User: The target is the two-component system cell cycle response regulator DivK, from Pseudomonadota.

Target sequence: MRKILVIEDNESNMKLASFLLENAGYLVLKATDAELGIELAIKEQPDLILMDVQLPGVDGLQATRVLKENPLTKQIHIIAMTALVMAGDREKIMDAGCNG

Starting nanobody, numbered sequentially along the chain: QVQLQESGGGLVQPGGSLRLSCAASGRTLSDWLMSWFRQAPGKEREFVAVALPDGGKTFYADSVQGRFTVSRDDAKNTVYLQMNSLKPEDTAVYYCAIFRLVGVLIDGAYWGQGTQVTVSA

Predicted complex (target, then binder):
């Protein structure tokens, strides 16, 4: 079963993401902040990371950069949860190393 | 072009009820997810409820489970939110969102302009 790590600090938004992914047949790992997200990415080696780049402050973009610089996690595909992202913000997300 | 129009918001006393509607025009969205989000002042937009296509499941945020019911009428291209037992904490601008997933990616999304719900004595 493919594992997806979701990094999201809002409980309701996490519940939605988890519901949609579990309904699609994925195992969901949950992190409520960037530090836990990085720890779980290293420990659990998920097949994919969904990153909420609209986390308070810059934590989501910084976490993406940390994961892409770490030899243990740099190959893990990171997808930004971008439904609310303006065009300029999409470019910043790609510059931080998100794959989609 | 696709347009979403929310209606049904307003001022209501605690314990009261409101029914929100969101009608989409410009294309058929019967195979898309139809959902509601809300945003209180100073807070991030958060999920409230979603109705999956094809008579699919409904799903709710914990804070509204048992009090709110989402439904859809695909013939009218419309999603509804029945809100019962309203609390002051439900005060927010409510947005409908109609979106399509391909795998884990959002392949398209339409958002309404929002309707205000205020719950106060």
């Amino acid at each position: 079963m493919r594992k997806i790590l979701v990094i999201e600090d809002n409980e309701s938004n996490m519940k939605l993401a988890s519901f949609l992914l579990e309904n699609a047949g994925y195992l969901v790992l949950k992190a409520t902040d960037a530090e836990l997200g990085i720890e779980l990415a290293i420990k659990e080696q998920p097949d994919l990371i969904l990153m909420d780049v609209q986390l308070p402050g810059v934590d989501g973009l910084q976490a993406t950069r940390v994961l892409k610089e770490n030899p243990l996690t740099k190959q893990i595909h990171i997808i930004a949860m971008t439904a609310l992202v303006m065009a300029g913000d999409r470019e910043k997300i790609m510059d931080a190393g998100c794959n989609g | 072009q696709v347009q979403l129009q929310e209606s049904g918001g307003g001022l209501v006393q605690p314990g009261g009820s409101l029914r929100l509607s969101c009608a989409a025009s410009g294309r058929t969205l019967s195979d898309w997810l139809m959902s509601w989000f809300r945003q209180a002042p100073g807070k991030e937009r958060e999920f409230v409820a979603v109705a999956l296509p094809d008579g699919g499941k409904t799903f709710y945020a914990d804070s509204v489970q048992g009090r709110f019911t989402v439904s859809r009428d695909d013939a009218k291209n419309t999603v509804y939110l029945q809100m019962n037992s309203l609390k002051p904490e439900d005060t927010a601008v409510y947005y409908c969102a109609i979106f399509r997933l391909v795998g884990v990616l959002i392949d398209g999304a339409y958002w309404g302009q929002g309707t205000q719900v205020t719950v106060s004595a």

All structures and binding outcomes here are computer predictions, not measurements.

The first candidate is K57L+F99V+L105T. The binder's K57, in CDR2, has no lasting target contact, while in CDR3, F99 grazes the target's L20 and L105 rests against its I79. Is this predicted to be a stronger binder, a weaker binder or no change?

Model: A weaker binder, with no reliable placement on the target. Smaller side chains at 99 and 105 may give up useful nonpolar contact. The starting design remains the parent sequence.

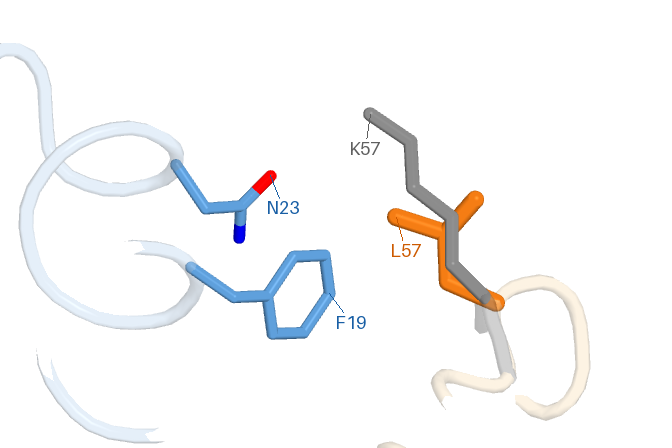
K57L, laid onto the parent's pose, near the target's F19 and N23, with the old side chain gray, the new one orange and target residues blue. Each close-up shows one of several predicted models, with close polar atoms joined by dashes; the text counts only contacts that most of the models share.

User: Both mutations in T28G+L33I lie in CDR1, where T28 has no steady contact and L33 brushes the target's L20. What do they do to predicted affinity?

Model: They leave it about the same, so neither is kept. G28 stays out of contact and I33 still only brushes L20, as suits an exchange between similar side chains. The binder's V50 and K57 now lean on the target's F19, with no evident benefit.

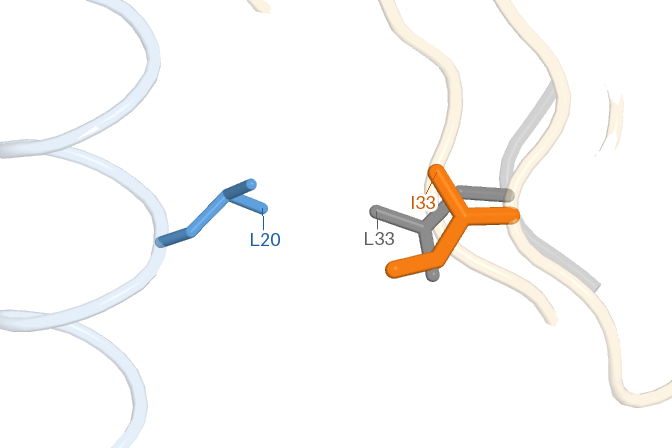
L33I beside the target's L20.

User: Next is V50L+L101F+I106F. V50, in CDR2, lightly touches the target's L16 and F19. In CDR3, L101 meets the target's L20 and I106 its A83. Does this reduce predicted affinity?

Model: No, it stays roughly as is, and so does the parent sequence. The binder's L50 presses on the target's F19, F101 reaches L84 as well as L20, and F106 holds A83. These helical surfaces seem to tolerate larger hydrophobes without rewarding them.

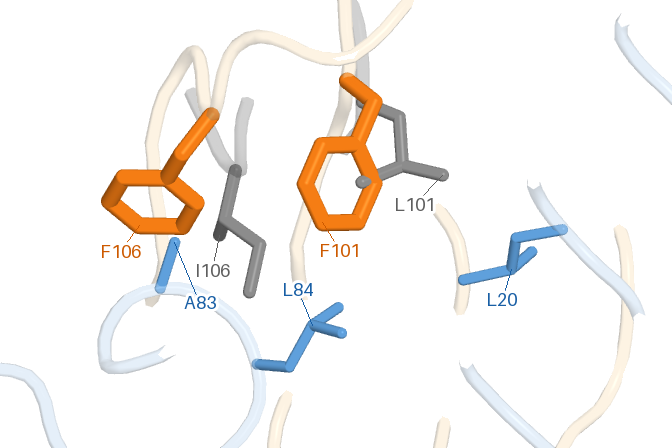
I106F and L101F with the target's L20, A83 and L84.

User: In L101G+V104A, L101 starts against the target's L20, and V104, also in CDR3, against its L21, Y26 and L48. Is the prediction stronger, weaker or unchanged?

Model: Weaker, and no convincing complex emerges. Both mutations remove carbon from hydrophobic contacts, which probably leaves CDR3 too little surface to bury.

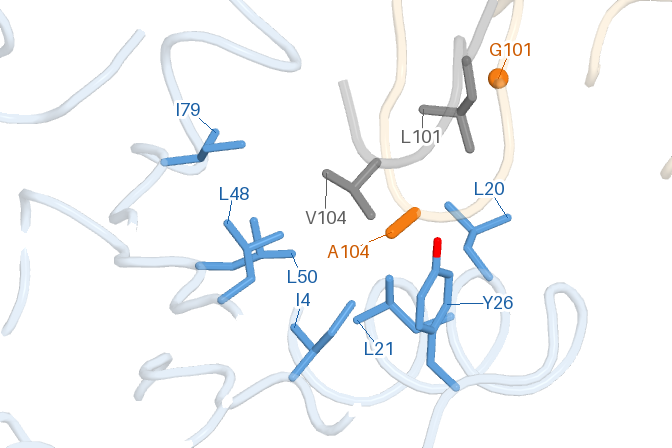
V104A and L101G with target residues including L20, L21, Y26 and L48.

User: What does L33E+F59Y+I106L do to expected affinity? L33 skims the target's L20, F59 in CDR2 lies against its K15 and F19, and I106 touches its A83.

Model: It reduces it, leaving the binding geometry uncertain. A carboxylate beside the target's nonpolar L20 is a plausible cost, though the added hydroxyl at 59 or the altered branching at 106 could also matter.

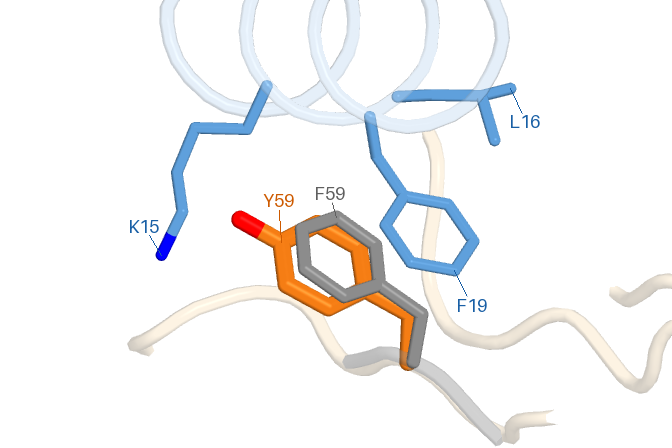
F59Y near the target's K15, L16 and F19.

User: Does F99E+I106V lower predicted affinity? F99 has a glancing contact with the target's L20, and I106 sits on its A83.

Model: Yes, and the nanobody finds no dependable position. Glutamate would be costly to strip of water near L20, and the shorter valine may reach A83 less well.

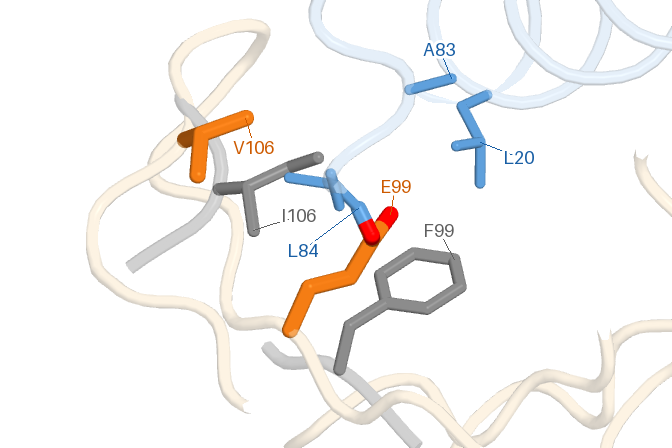
I106V and F99E near the target's L20, A83 and L84.

User: L52S+F59W changes CDR2, where both old residues touch the target's F19 and F59 also meets its K15. Which bin does the prediction fall in: stronger, weaker or no change?

Model: Weaker, with no trustworthy docking. Serine offers little to the aromatic ring of F19, and tryptophan may be too bulky against this helix.

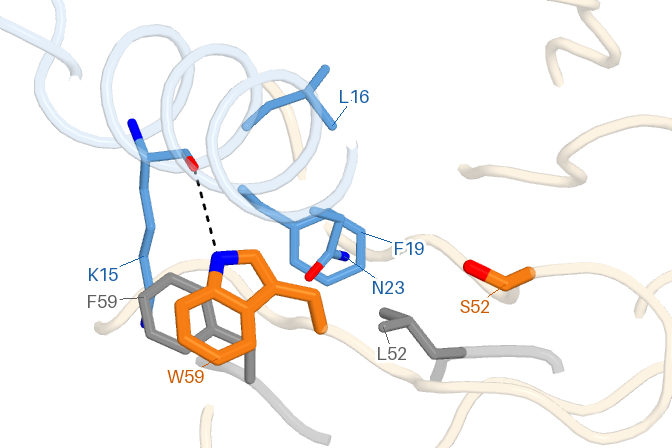
F59W and L52S by the target's K15, L16, F19 and N23.

User: How does V50W+F59I+V104W affect modelled affinity? V50 grazes the target's L16 and F19, F59 contacts its K15 and F19, and V104 nestles among its L21, Y26 and L48.

Model: It lowers it, and the arrangement of the complex is unresolved. Replacing small valines with tryptophans may crowd the interface, although F59I cannot be cleared.

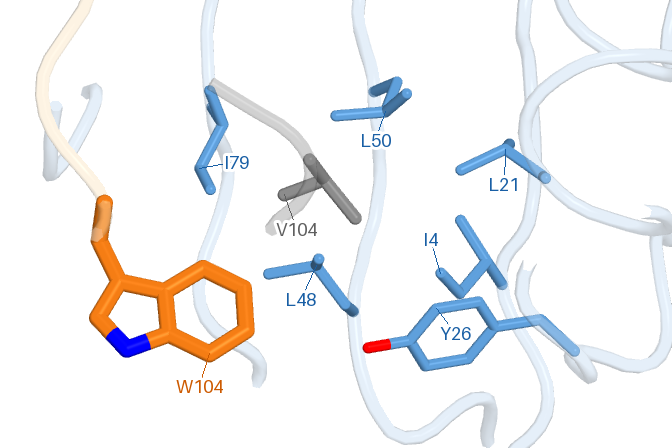
V104W, overlaid on the parent's pose, among target residues including L21, Y26 and L48.

User: Is L52Q+V104E predicted to weaken binding? L52 leans on the target's F19, and V104 on its L21, Y26 and L48.

Model: Yes, and no credible binding mode appears. Both mutations bring polar groups to hydrophobic surfaces, and burying a charge at 104 looks particularly costly.

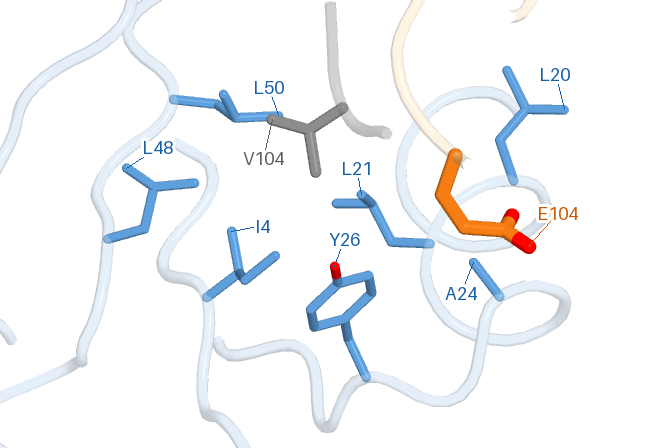
V104E, overlaid on the parent's pose, near the target's I4, L21, Y26 and L48.

User: Take L33F+K57I+F59V. L33 just reaches the target's L20, K57 has no stable contact, and F59 covers the target's K15 and F19. Is it expected to bind more strongly, more weakly or the same?

Model: More strongly, and it becomes the parent sequence. F33 settles against the target's L20, I57 brushes F19, and V59 keeps F19 while letting go of K15. Elsewhere, the binder's D62, V104 and L105 lose close packing with the target's K15, L48 and I79, respectively. Better nonpolar coverage of F19 and L20 may outweigh those losses, but no single mutation can be credited.

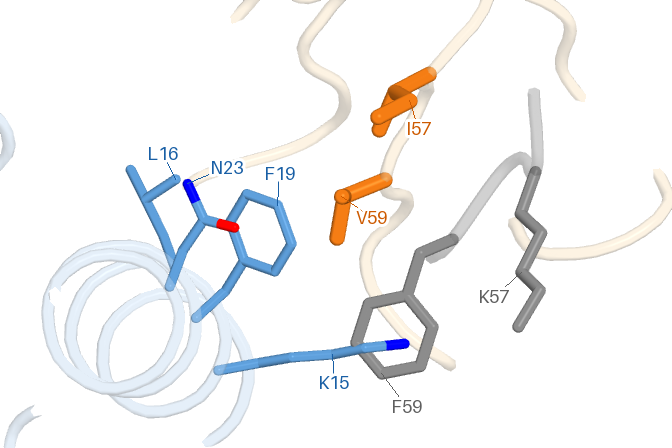
F59V and K57I beside the target's K15, L16, F19 and N23.

User: In this parent sequence, V104 rests on the target's Y26, and L105 skims its M86 and M94. What does V104R+L105I do to predicted affinity?

Model: It reduces it sharply, with no well-defined complex. Arginine is long and charged, so it probably suits the site around Y26 poorly. The subtler change at 105 may contribute too.

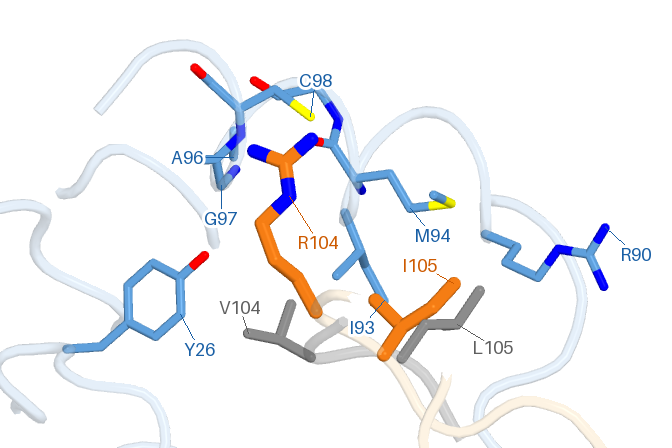
V104R and L105I, superimposed on the parent's pose, near target residues including Y26, R90 and M94.

User: Does L101M+V104P reduce computed affinity? L101 now only grazes the target's L20, and V104 contacts its Y26.

Model: No, it raises it greatly, making this the new parent sequence. M101 lies firmly against the target's L20, and P104 fits against Y26 and the strand residues I4 and L48. The binder's L105 regains the target's I79, and V50 closes on L16. Flexible methionine may adapt to the helix while proline steadies CDR3 in a useful shape, though their effects are not separated.

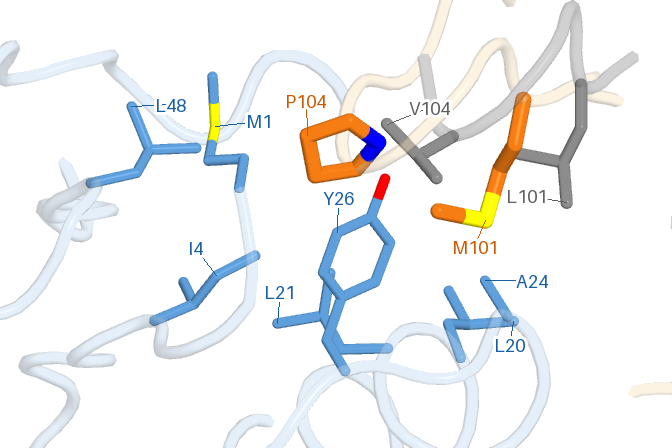
V104P and L101M with target residues including I4, L20, Y26 and L48.

User: Now L52N+P104V, where L52 touches the target's F19 and P104 its I4, Y26 and L48. Is the predicted binding stronger, weaker or unchanged?

Model: Much weaker. N52 loses steady contact, although the binder's V50 and I57 move against the target's F19. V104 keeps proline's partners and adds the target's L21, so lost contact at 104 is not the explanation. Giving up leucine on F19, or proline's backbone restraint, could be.

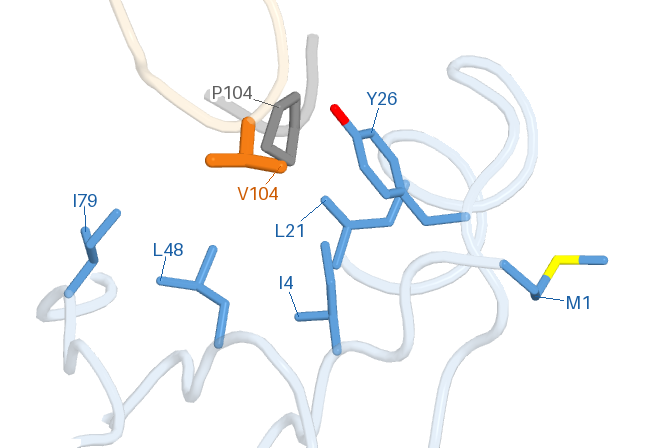
P104V among the target's I4, L21, Y26 and L48.

User: What happens to expected affinity with V59W+G103V+P104L? V59 meets the target's F19, G103 in CDR3 brushes its A24 and Y26, and P104 sits against its I4, Y26 and L48.

Model: It falls steeply, and the nanobody cannot be placed reliably. Every mutation adds bulk, and replacing neighbouring glycine and proline may also disrupt the loop's turn.

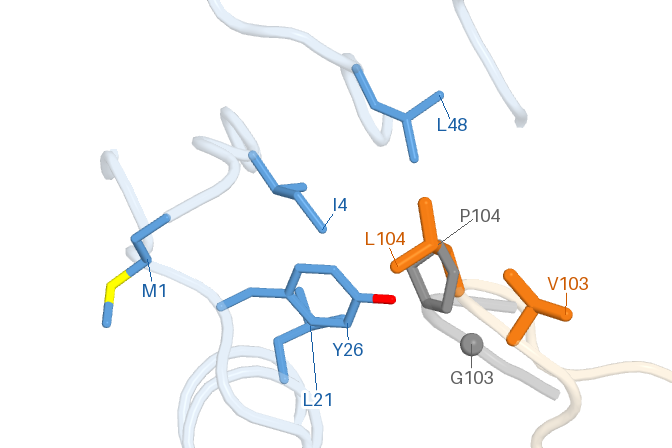
P104L and G103V near the target's M1, I4, L21, Y26 and L48.

User: Does I57Y+F99Y lower modelled affinity? I57 lightly touches the target's F19, and F99 now bears on its L20.

Model: Yes. Y57 makes fuller contact with F19, but Y99 only grazes the target's L16 and L20. The hydroxyl at 99 may sit poorly among these leucines, costing more than any gain at 57.

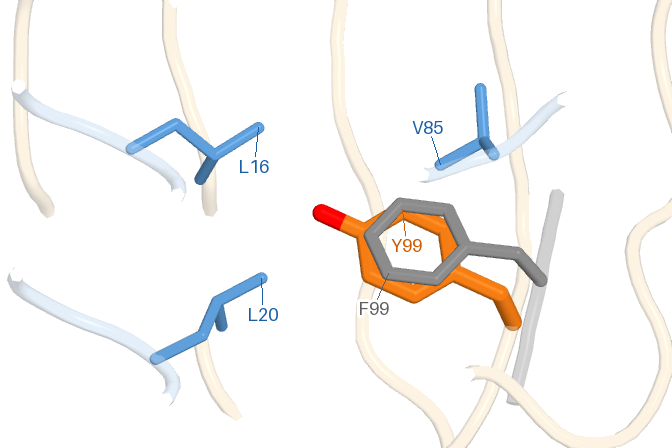
F99Y near the target's L16, L20 and V85.

User: L52N+D54G+V59F lies wholly in CDR2. L52 and V59 touch the target's F19, while D54 has no persistent contact. Is the prediction stronger, weaker or no change?

Model: Much weaker. Neither N52 nor G54 holds a contact, while F59 reaches the target's K15 and F19. The binder's V50 and I57 also close on F19, and D62 on K15. Both candidates carrying L52N drop heavily, suggesting that neighbours cannot replace this leucine, though the mutation never appears alone.

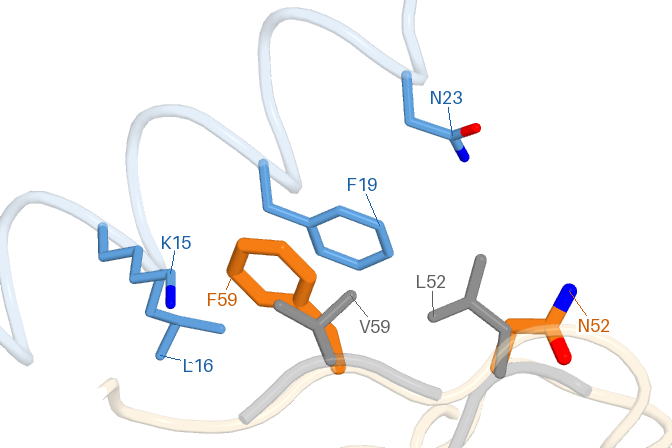
V59F and L52N by the target's K15, L16, F19 and N23.

User: What does L52S+G103T+L105F do to predicted affinity? L52 contacts the target's F19, G103 skims its A24 and Y26, and L105 rests on its I79.

Model: It reduces it. T103 sits more snugly against A24 and Y26, and F105 keeps I79, but S52 loses F19. The binder's V50 and I57 again take up contact with F19, apparently without making up for a small polar residue at 52.

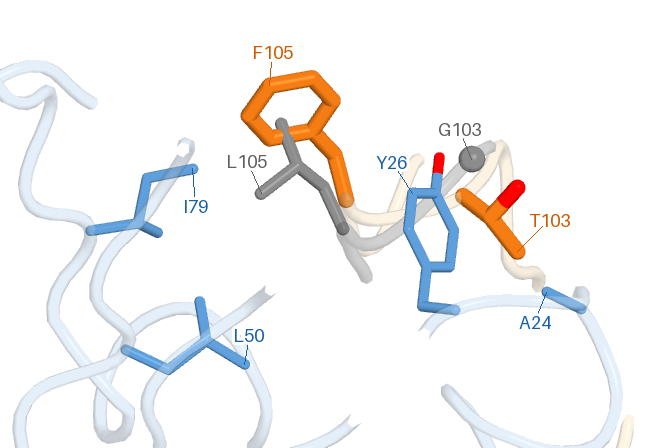
L105F and G103T with the target's A24, Y26, L50 and I79.

User: Is L52M+P104I expected to reduce affinity? L52 lies against the target's F19, and P104 against its I4, Y26 and L48.

Model: Yes. M52 retains F19, and I104 keeps proline's partners while adding the target's L21, so the contacts do not explain the decline. Leucine's shape or proline's rigidity may matter.

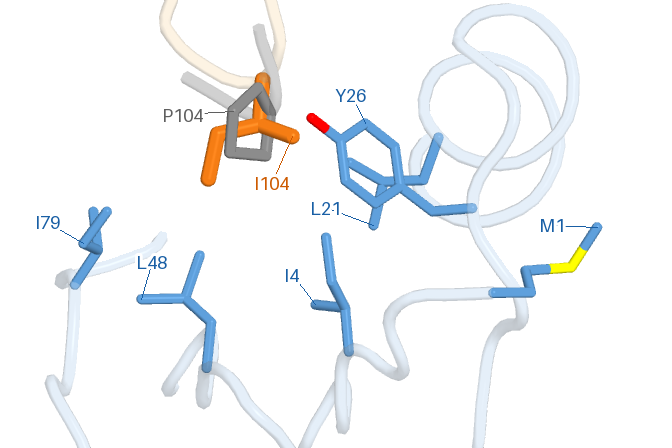
P104I among the target's I4, L21, Y26 and L48.

User: In F33V+L52F, F33 starts against the target's L20 and L52 against its F19. Is this predicted to be stronger, weaker or unchanged?

Model: Much weaker. V33 loses hold of the target, while F52 spans F19 and L20. Valine is probably too short to reach L20, and a ring arriving from CDR2 may be a poor substitute.

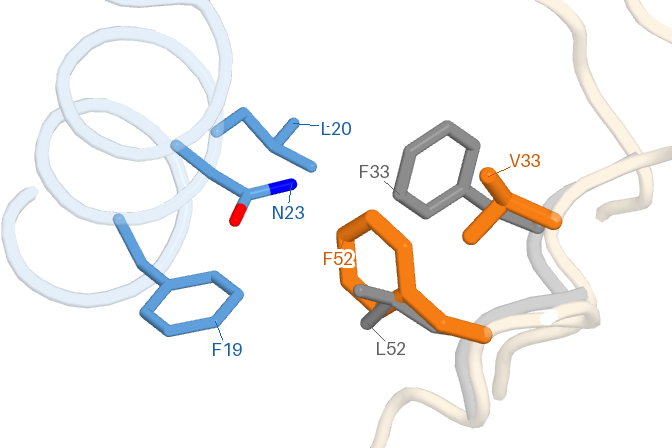
L52F and F33V with the target's F19, L20 and N23.

User: Which design is best overall?

Model: The one carrying L33F+K57I+F59V+L101M+V104P. It is predicted to bind far better than the starting nanobody, though its interface is modelled with only moderate confidence.

Its sequence: QVQLQESGGGLVQPGGSLRLSCAASGRTLSDWFMSWFRQAPGKEREFVAVALPDGGITVYADSVQGRFTVSRDDAKNTVYLQMNSLKPEDTAVYYCAIFRMVGPLIDGAYWGQGTQVTVSA

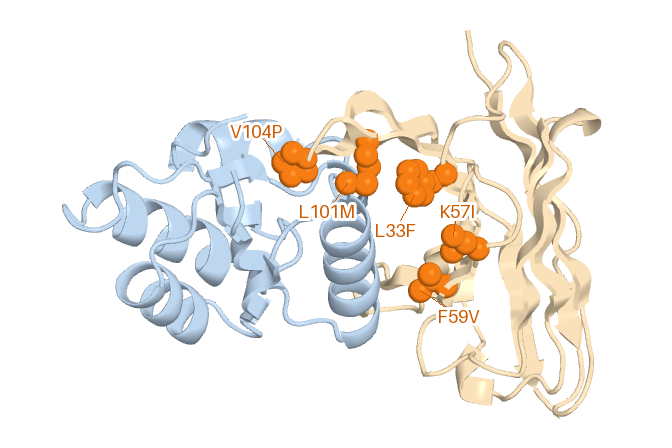
The whole final complex, with the target pale blue, the binder pale orange and side chains that differ from the start as orange spheres.

User: What does this target want from a binder?

Model: The predictions favor well-fitted nonpolar cover for the target helix bearing L16, F19 and L20. The binder's F33, F99 and M101 meet L20, L52 and V59 meet F19, and V50 and the framework's F37 and F47 meet L16. That points to phenylalanine at 33 and 99, a flexible hydrophobe at 101, leucine at 52 and a compact one at 59, with I57 nearby. They also favor proline at 104 against the target's I4, Y26 and L48, and leucine at 105 against its I79.

The framework supplies the polar contacts: the binder's D62 forms a salt bridge with the target's K15, E44 and E46 hydrogen-bond to its N10, and R45 and F47 make backbone hydrogen bonds with its N13. The binder's E44 also lies near the target's like-charged E8, D9 and D52, but no candidate probes these framework positions.

The predictions disfavor charges at binder positions 33, 99 and 104, polar residues at 52, tryptophan at 50, 59 or 104, and stripping down the side chains at 101 and 104. Since mutations always come in groups, each preference is an inference, but extra contact alone repeatedly fails to improve predicted binding.